Design review of a minibinder against a bacterial HNH nuclease domain-containing protein

The binder covered a long surface of this bacterial HNH nuclease domain-containing protein, running from a glycine-containing loop, across a hydrophobic patch, and along a helix rich in lysine and arginine near the C-terminus. The 68-residue binder laid its first helix over the loop and the patch, and its second along the basic helix. All structures here were modeled, so every effect on binding is a prediction and none is a measurement.

Target sequence: MRRLLPAEHKRAFKLAAMRDCSRRCVYCGSPLEYARATLDHVHPLAKGGTHSPGNVVSACPPCNRLKADMLPAEFFLRHPWAGSNFILYARAVHRALKRQARRAVSLAYAGARAA

Starting binder: MTKKEIEEFIQDANFQLAFIEVMLKQQDKKYKKTGKKKYKKARKRIKKQLKDAKELKEILKELRKLIE

A model of the two together, with the target as the first chain:
Amino acid sequence: MRRLLPAEHKRAFKLAAMRDCSRRCVYCGSPLEYARATLDHVHPLAKGGTHSPGNVVSACPPCNRLKADMLPAEFFLRHPWAGSNFILYARAVHRALKRQARRAVSLAYAGARAA
Amino acid sequence: MTKKEIEEFIQDANFQLAFIEVMLKQQDKKYKKTGKKKYKKARKRIKKQLKDAKELKEILKELRKLIE
């Protein structure tokens, strides 16, 4: 639990998550305004999930409460409609993370040469 | 990115691969049972997300080696 989101970074994560999830709740598909949107950890922190951008999505408060601390496989089994929407609205998250990871690899190579 | 952060990202990628594979099997069963295009389209989207998650995991493993 040492990697809590600082308050000033939470706004940036929320905006990024909303953009990557098409400004919708990934579970029910409802459009989200910034003030209403919540951050959900797809794999819950209580069960070993992290604050990594790949684990953080935008959701409406009712869906966030419904999911609670369920593992995603269980949640999508109980609520198949949520799994279908998740695939539709959250697909860009992995593409964004790949770009970030490639940039980090490039920086690591640059650092090794500079040394 | 720190080594701890990389390990956390790899762990999250593994969690996502597991549940995405379950979702893929579900949509494949529905497509085989019904023949409906919506399930075929859903299967294509899930396959792309699965590919992206696998590629991400490999990039993270490369990064882990580079920062040892």

Each step mutated the incumbent, the best design up to that point, and was compared with it.

The first step, Q26K, changed a glutamine in the binder's first helix that only grazed the target's Leu77. The variant was predicted to bind on par with the incumbent, which stayed. The lysine brushed the target's Phe76 and Leu77, probably too lightly for its charge to matter.

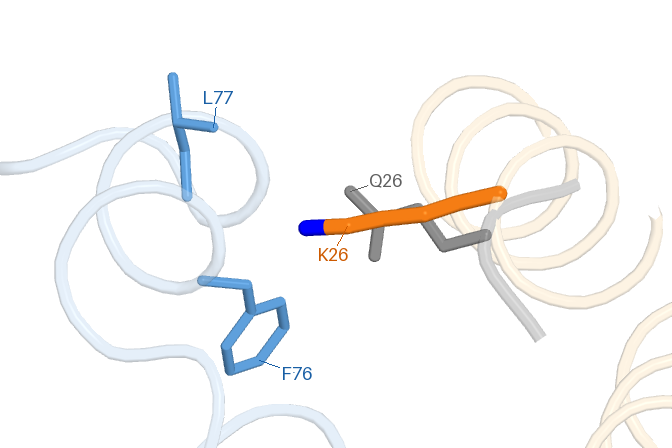
Q26K beside the target's Phe76 and Leu77, with the old side chain gray, the new one orange and target residues blue. Throughout, dashed lines are the polar contacts of just the one model drawn; a bond that most other predictions lack is treated as absent in the text.

E8K reversed the charge of a first-helix glutamate resting on Thr50 in the target's loop. In this variant, the modeled bond with the target was about as strong as in the incumbent, and the mutation was dropped. Lysine rested on the same threonine, suggesting that the sign of the charge mattered little on a long side chain here.

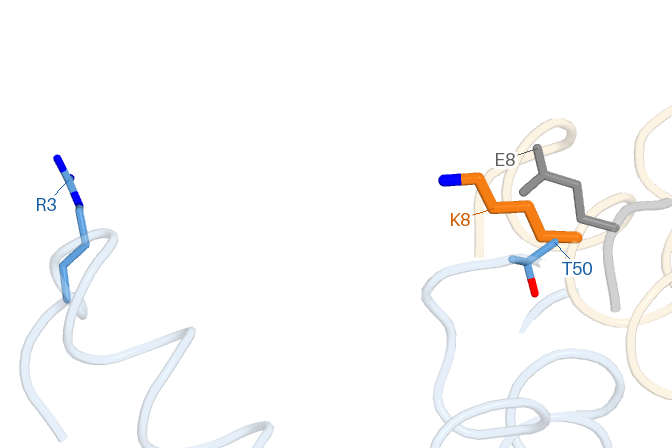
E8K with the target's Arg3 and Thr50.

L66I altered a leucine near the end of the binder's second helix, which lay against the target's Ala108 and Tyr109. The predicted binding verdict was steady, so leucine stayed. Isoleucine kept both contacts, as might be expected of an equally large hydrophobic side chain.

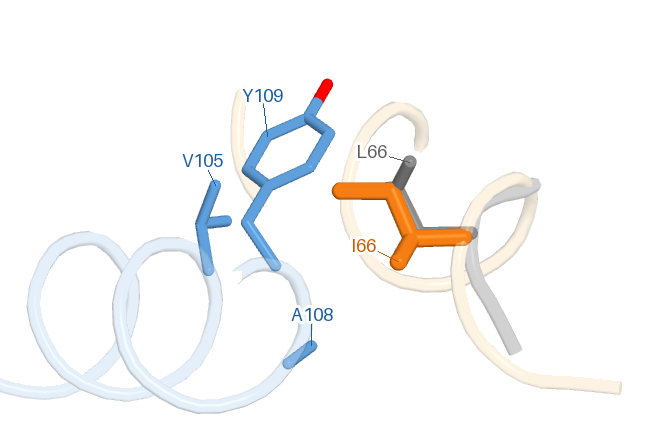
L66I with the target's Val105, Ala108 and Tyr109.

L56Y replaced a leucine midway along the second helix that touched the target's Leu97 and Lys98. Predicted affinity rose above the incumbent's, and the variant took its place. Tyrosine kept both partners and reached the target's Ala101, while the binder's Asp52 and Glu55 gained packing against the same helix. The broad ring probably covered more of the nonpolar surface there, including the lysine's hydrocarbon stem.

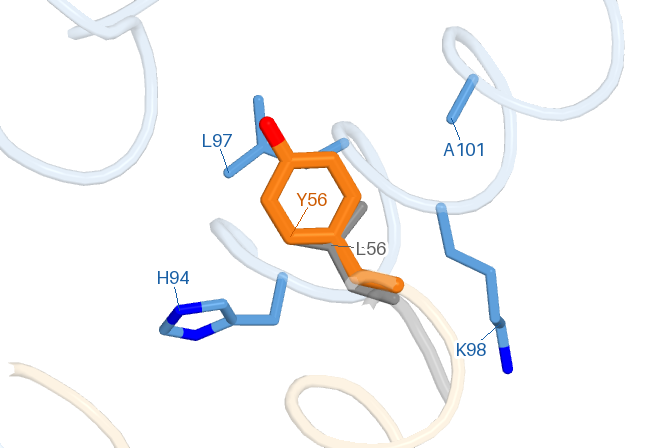
L56Y with the target's His94, Leu97, Lys98 and Ala101.

Y56E then exchanged that tyrosine, seated on the target's Leu97, Lys98 and Ala101, for glutamate. The variant was expected to bind far more weakly than the incumbent and was discarded. It yielded no reliable binding pose, so its contacts could not be read. Despite the nearby lysine, the site probably needed nonpolar cover and could not accommodate a carboxylate.

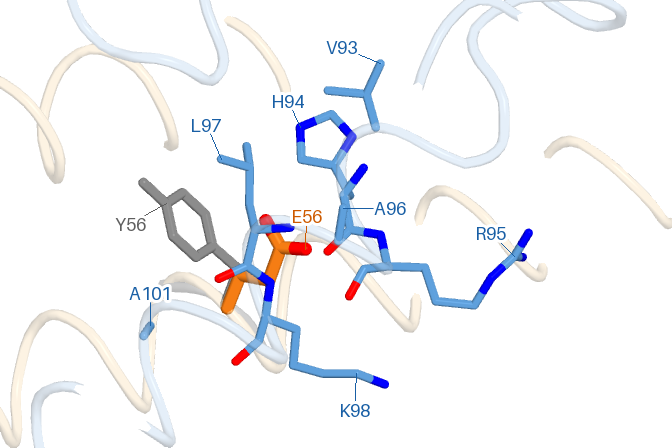
Y56E laid onto the earlier design's pose, with the target's helix from Val93 to Lys98 and Ala101.

The next step combined I20F, Q49L and D52I. In the binder's first helix, Ile20 had just reached the target's His94. In the second, Gln49 had skimmed the target's Phe86, Ala90, Arg91 and His94, while Asp52 had lain on His94 and Arg95 and formed a salt bridge with Lys98. The modeled bond with the target was stronger than in the incumbent, and all three mutations were carried forward.

The new Phe20 packed against the target's Phe86 and His94, Leu49 against Ala90 and His94, and Ile52 against Arg91, His94 and Arg95. A hydrophobic cluster around the histidine seemed to outweigh the lost salt bridge, although no single mutation could be credited. The binder's Lys48 also now lay near the like-charged Arg91 of the target.

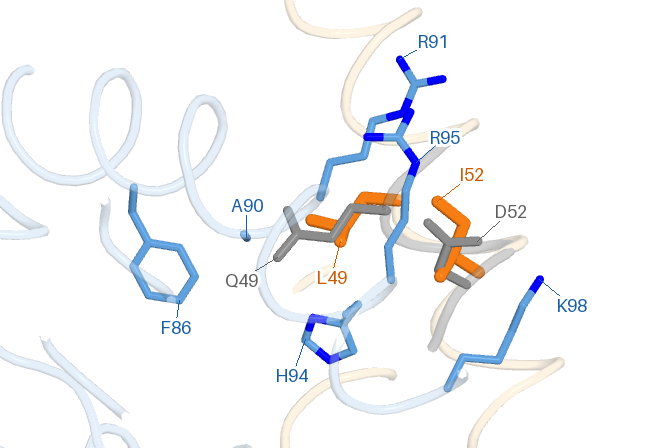
D52I and Q49L with the target's Phe86, Ala90, Arg91, His94, Arg95 and Lys98.

E8D shortened the binder's glutamate on the target's Thr50 by one carbon. The predicted verdict on binding was an improvement, and this variant became the incumbent. Aspartate touched the same threonine, so the contacts did not explain the gain. A shorter, less mobile side chain may have sat more easily against the loop.

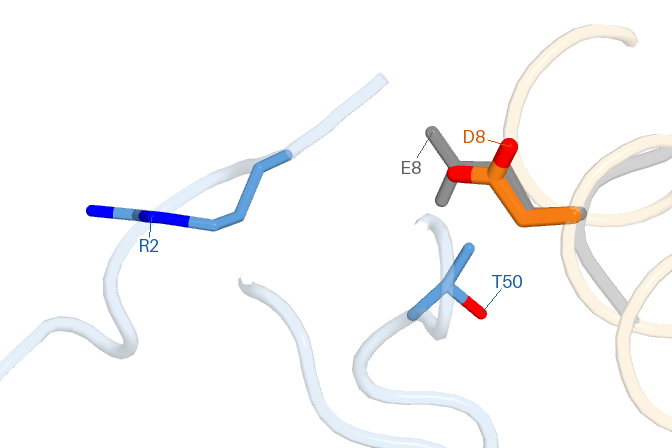
E8D with the target's Arg2 and Thr50.

Y56V put a small, branched residue in place of the binder's tyrosine on the target's Leu97, Lys98 and Ala101. Computed affinity sank below the incumbent's, and tyrosine was retained. Valine held the first two partners but fell short of Ala101, and the binder's Leu66 lost touch with the target's Val105. Together with the leucine and glutamate results, this suggested that the position needed reach as well as nonpolar character.

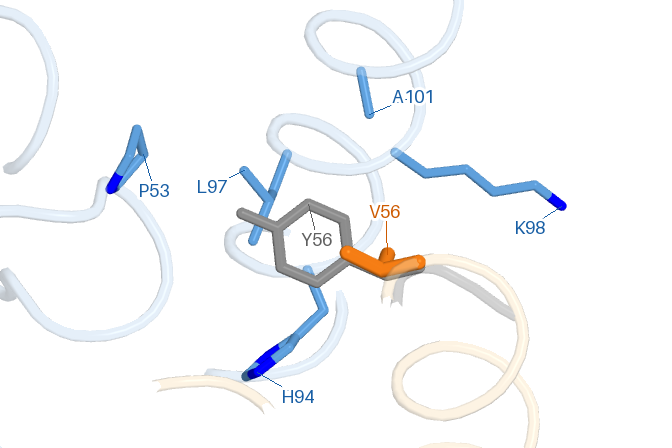
Y56V with the target's Pro53, His94, Leu97, Lys98 and Ala101.

F19L changed a first-helix phenylalanine that sat among the target's Val42, Pro72, Phe76 and Phe86. The variant was predicted to bind more strongly than the incumbent and replaced it. Leucine kept Pro72 and Phe76, picked up Ala73, and gave up Val42 and Phe86. The smaller side chain may have fitted this hydrophobic patch more comfortably than a rigid ring, even with a narrower reach.

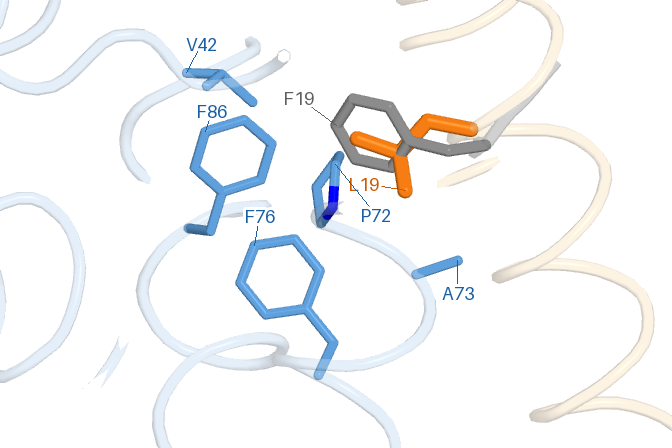
F19L with the target's Val42, Pro72, Ala73, Phe76 and Phe86.

K48E reversed the charge of the second-helix lysine lying near the target's Arg91. The modeled bond was about as strong as in the incumbent, so the mutation was not kept. Glutamate did turn the like-charge pairing into a salt bridge, but such pairs often yield little when exposed to water, which may have been the case here.

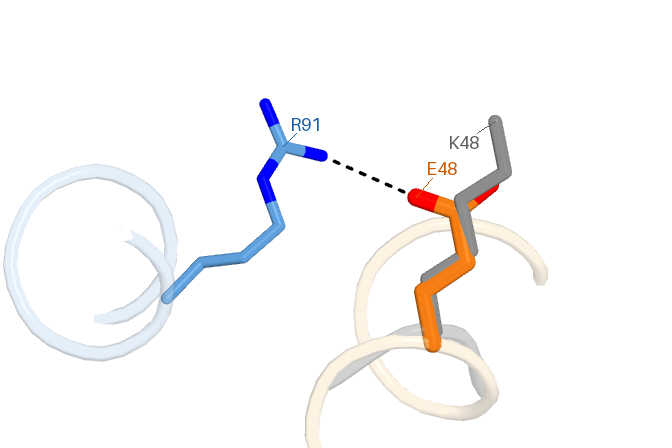
K48E with the target's Arg91.

Q26H returned to the binder's glutamine at the edge of the target's Leu77. Predicted binding held steady, and the incumbent stood. Histidine made the same glancing contact, which, like the earlier lysine, pointed to a position on the fringe of the interface.

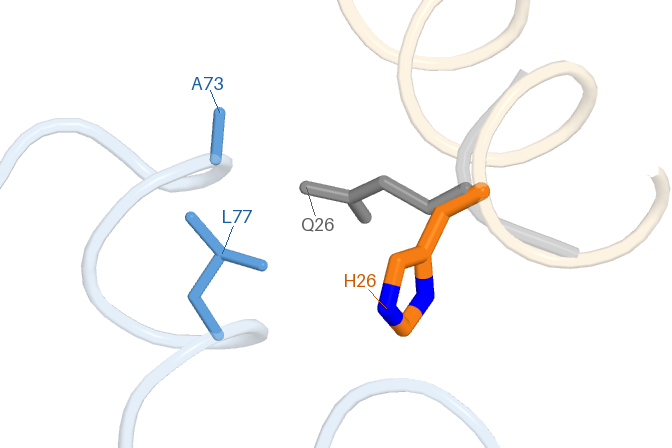
Q26H with the target's Ala73 and Leu77.

L66M replaced the binder's leucine that by then touched the target's Val105, Ala108 and Tyr109. Predicted affinity fell far below the incumbent's, and the variant was rejected. Methionine kept all three partners, but the binder's Glu62 lost its hydrogen bond to Tyr109. Since isoleucine had been tolerated, a compact, branched side chain may have steadied this end better than a long, flexible one, though the contacts hardly accounted for so large a drop.

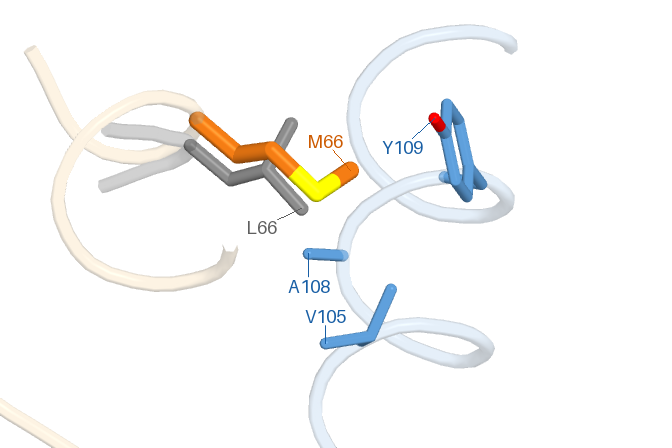
L66M with the target's Val105, Ala108 and Tyr109.

E55Q removed the charge from the second-helix glutamate that formed a salt bridge with the target's Lys98. The variant was expected to show much weaker binding than the incumbent, and glutamate stayed. The model could not place this binder on the target with confidence. Glutamine has nearly the same shape, so the charge was probably what mattered, perhaps especially after D52I had removed the lysine's other acidic partner.

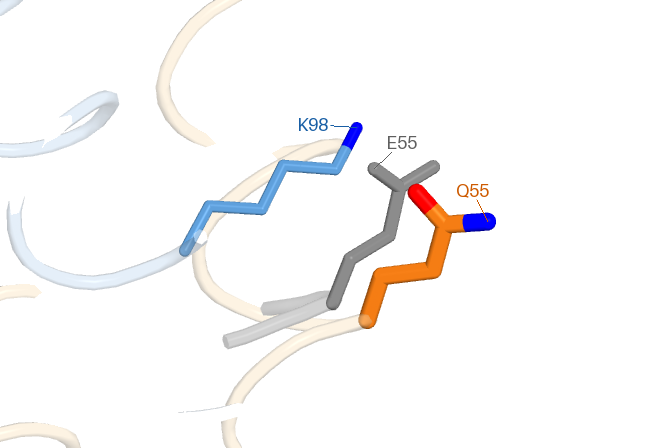
E55Q with the target's Lys98.

L49W enlarged the binder's leucine lying on the target's Ala90, Arg91 and His94. The modeled bond was far weaker than in the incumbent, and the mutation was discarded. Tryptophan kept His94 but otherwise shifted to the target's Phe86 and Ile87. Meanwhile the binder's Phe20 lost Phe86, its Arg45 lost Leu88 and its Ile52 lost Arg95. The large ring apparently crowded its neighbors out of their places.

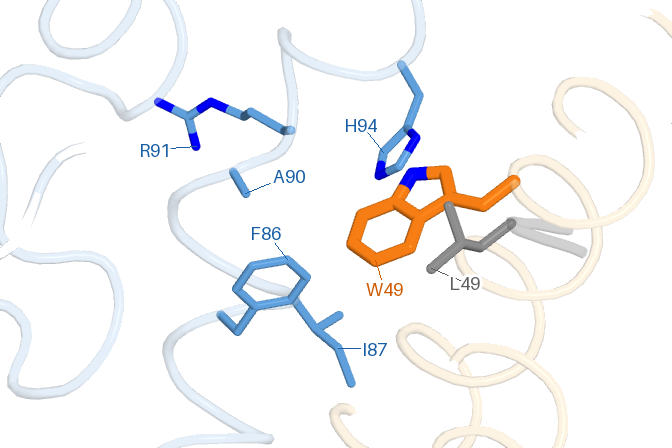
L49W with the target's Phe86, Ile87, Ala90, Arg91 and His94.

D8T swapped the binder's aspartate on the target's Thr50 for a short, neutral residue. The predicted verdict was no real change, and aspartate remained. Threonine kept the contact, although the binder's Gln11 lost its hydrogen bond to the backbone of the target's Gly48, and its Asp12 lost those to Thr50. Shortness thus seemed more useful than charge at this position, and those hydrogen bonds appeared dispensable.

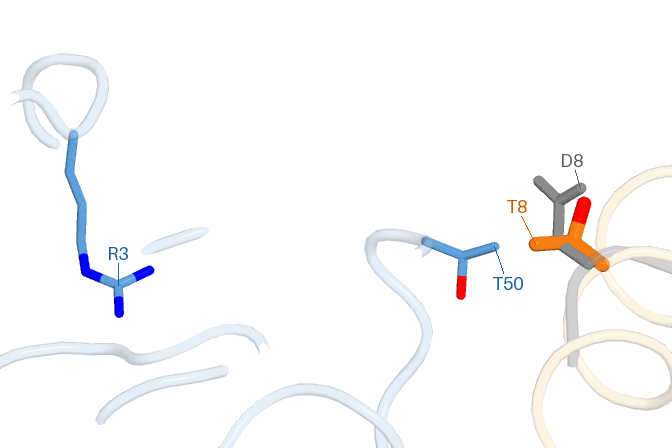
D8T with the target's Arg3 and Thr50.

F9M replaced a first-helix phenylalanine resting on Ser52 and Pro53 of the target's loop. Computed affinity stayed level with the incumbent's, and the mutation was set aside. Methionine touched only the serine, suggesting that the ring's contact with the proline contributed little.

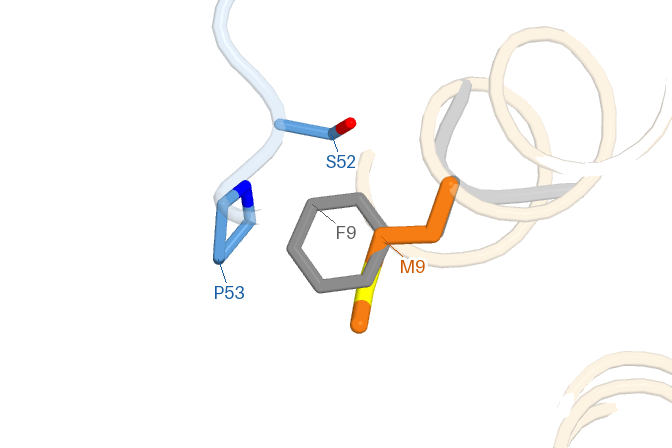
F9M with the target's Ser52 and Pro53.

Another step combined D8T, F20Y and L49A. The binder's Asp8 had touched the target's Thr50, its Phe20 had touched Phe86 and His94, and its Leu49 had touched Ala90, Arg91 and His94. The variant was predicted to bind more weakly than the incumbent, and none of the three mutations was kept.

Thr8 stayed on the target's Thr50. Tyr20 left the target's Phe86 for Ile87 and Ala90, and hydrogen-bonded to His94 while still packing on it. Ala49 reached only Ile87, which the binder's Met23 no longer touched. Because D8T alone had made little difference, the loss probably came from rearranging the cluster around His94, but the other two mutations could not be separated.

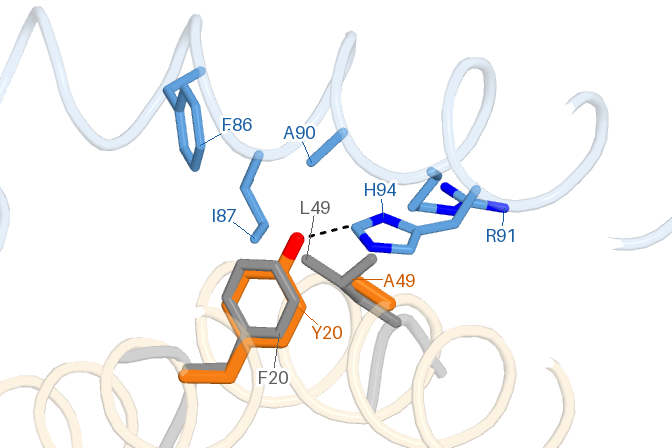
F20Y and L49A with the target's Phe86, Ile87, Ala90, Arg91 and His94.

F9H put a smaller, more polar ring in place of the binder's phenylalanine on the target's Ser52 and Pro53. The modeled bond was about as strong as in the incumbent, which was retained. Histidine kept both contacts and, like methionine before it, suggested a permissive site.

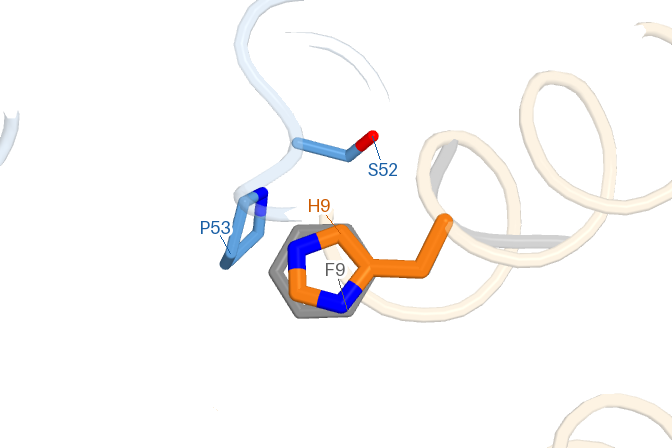
F9H with the target's Ser52 and Pro53.

The best design overall was the incumbent established by F19L, carrying E8D, F19L, I20F, Q49L, D52I and L56Y. It was predicted to bind far better than the starting binder, with a confidently modeled interface.

Final binder: MTKKEIEDFIQDANFQLALFEVMLKQQDKKYKKTGKKKYKKARKRIKKLLKIAKEYKEILKELRKLIE

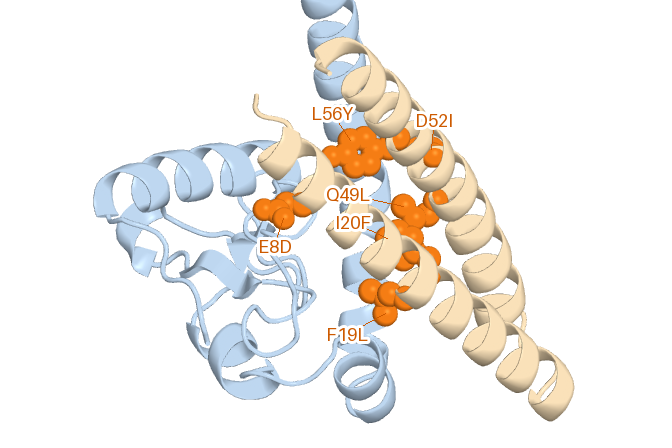
The whole final complex, with the target pale blue, the binder pale orange and side chains that differ from the start as orange spheres.

For this target, the predictions favored nonpolar cover along the basic helix, with one well-placed negative charge. The binder's Phe20, Leu49 and Ile52 worked as a group around the target's His94. Binder position 56 did best with a large aromatic side chain reaching the target's Leu97 and Ala101, and position 55 needed its acid opposite Lys98. Leucine was preferred to phenylalanine at binder position 19, against the target's Pro72, Ala73 and Phe76, while position 66 suited leucine or isoleucine against Ala108 and Tyr109.

At the target's loop, the predictions favored a short aspartate or threonine at binder position 8. Binder positions 9, 26 and 48 tolerated the substitutions tried. The binder's Asp12, Phe15, Met23, Ile46, Ile59 and Leu63 also lined the interface, but were never varied.

The predictions argued most strongly against neutralizing the binder's Glu55, or placing glutamate at 56, tryptophan at 49 or methionine at 66. They also disfavored valine at 56, and tyrosine at 20 combined with alanine at 49. Side chains sized to their sites appeared to serve better than added bulk or an extra salt bridge.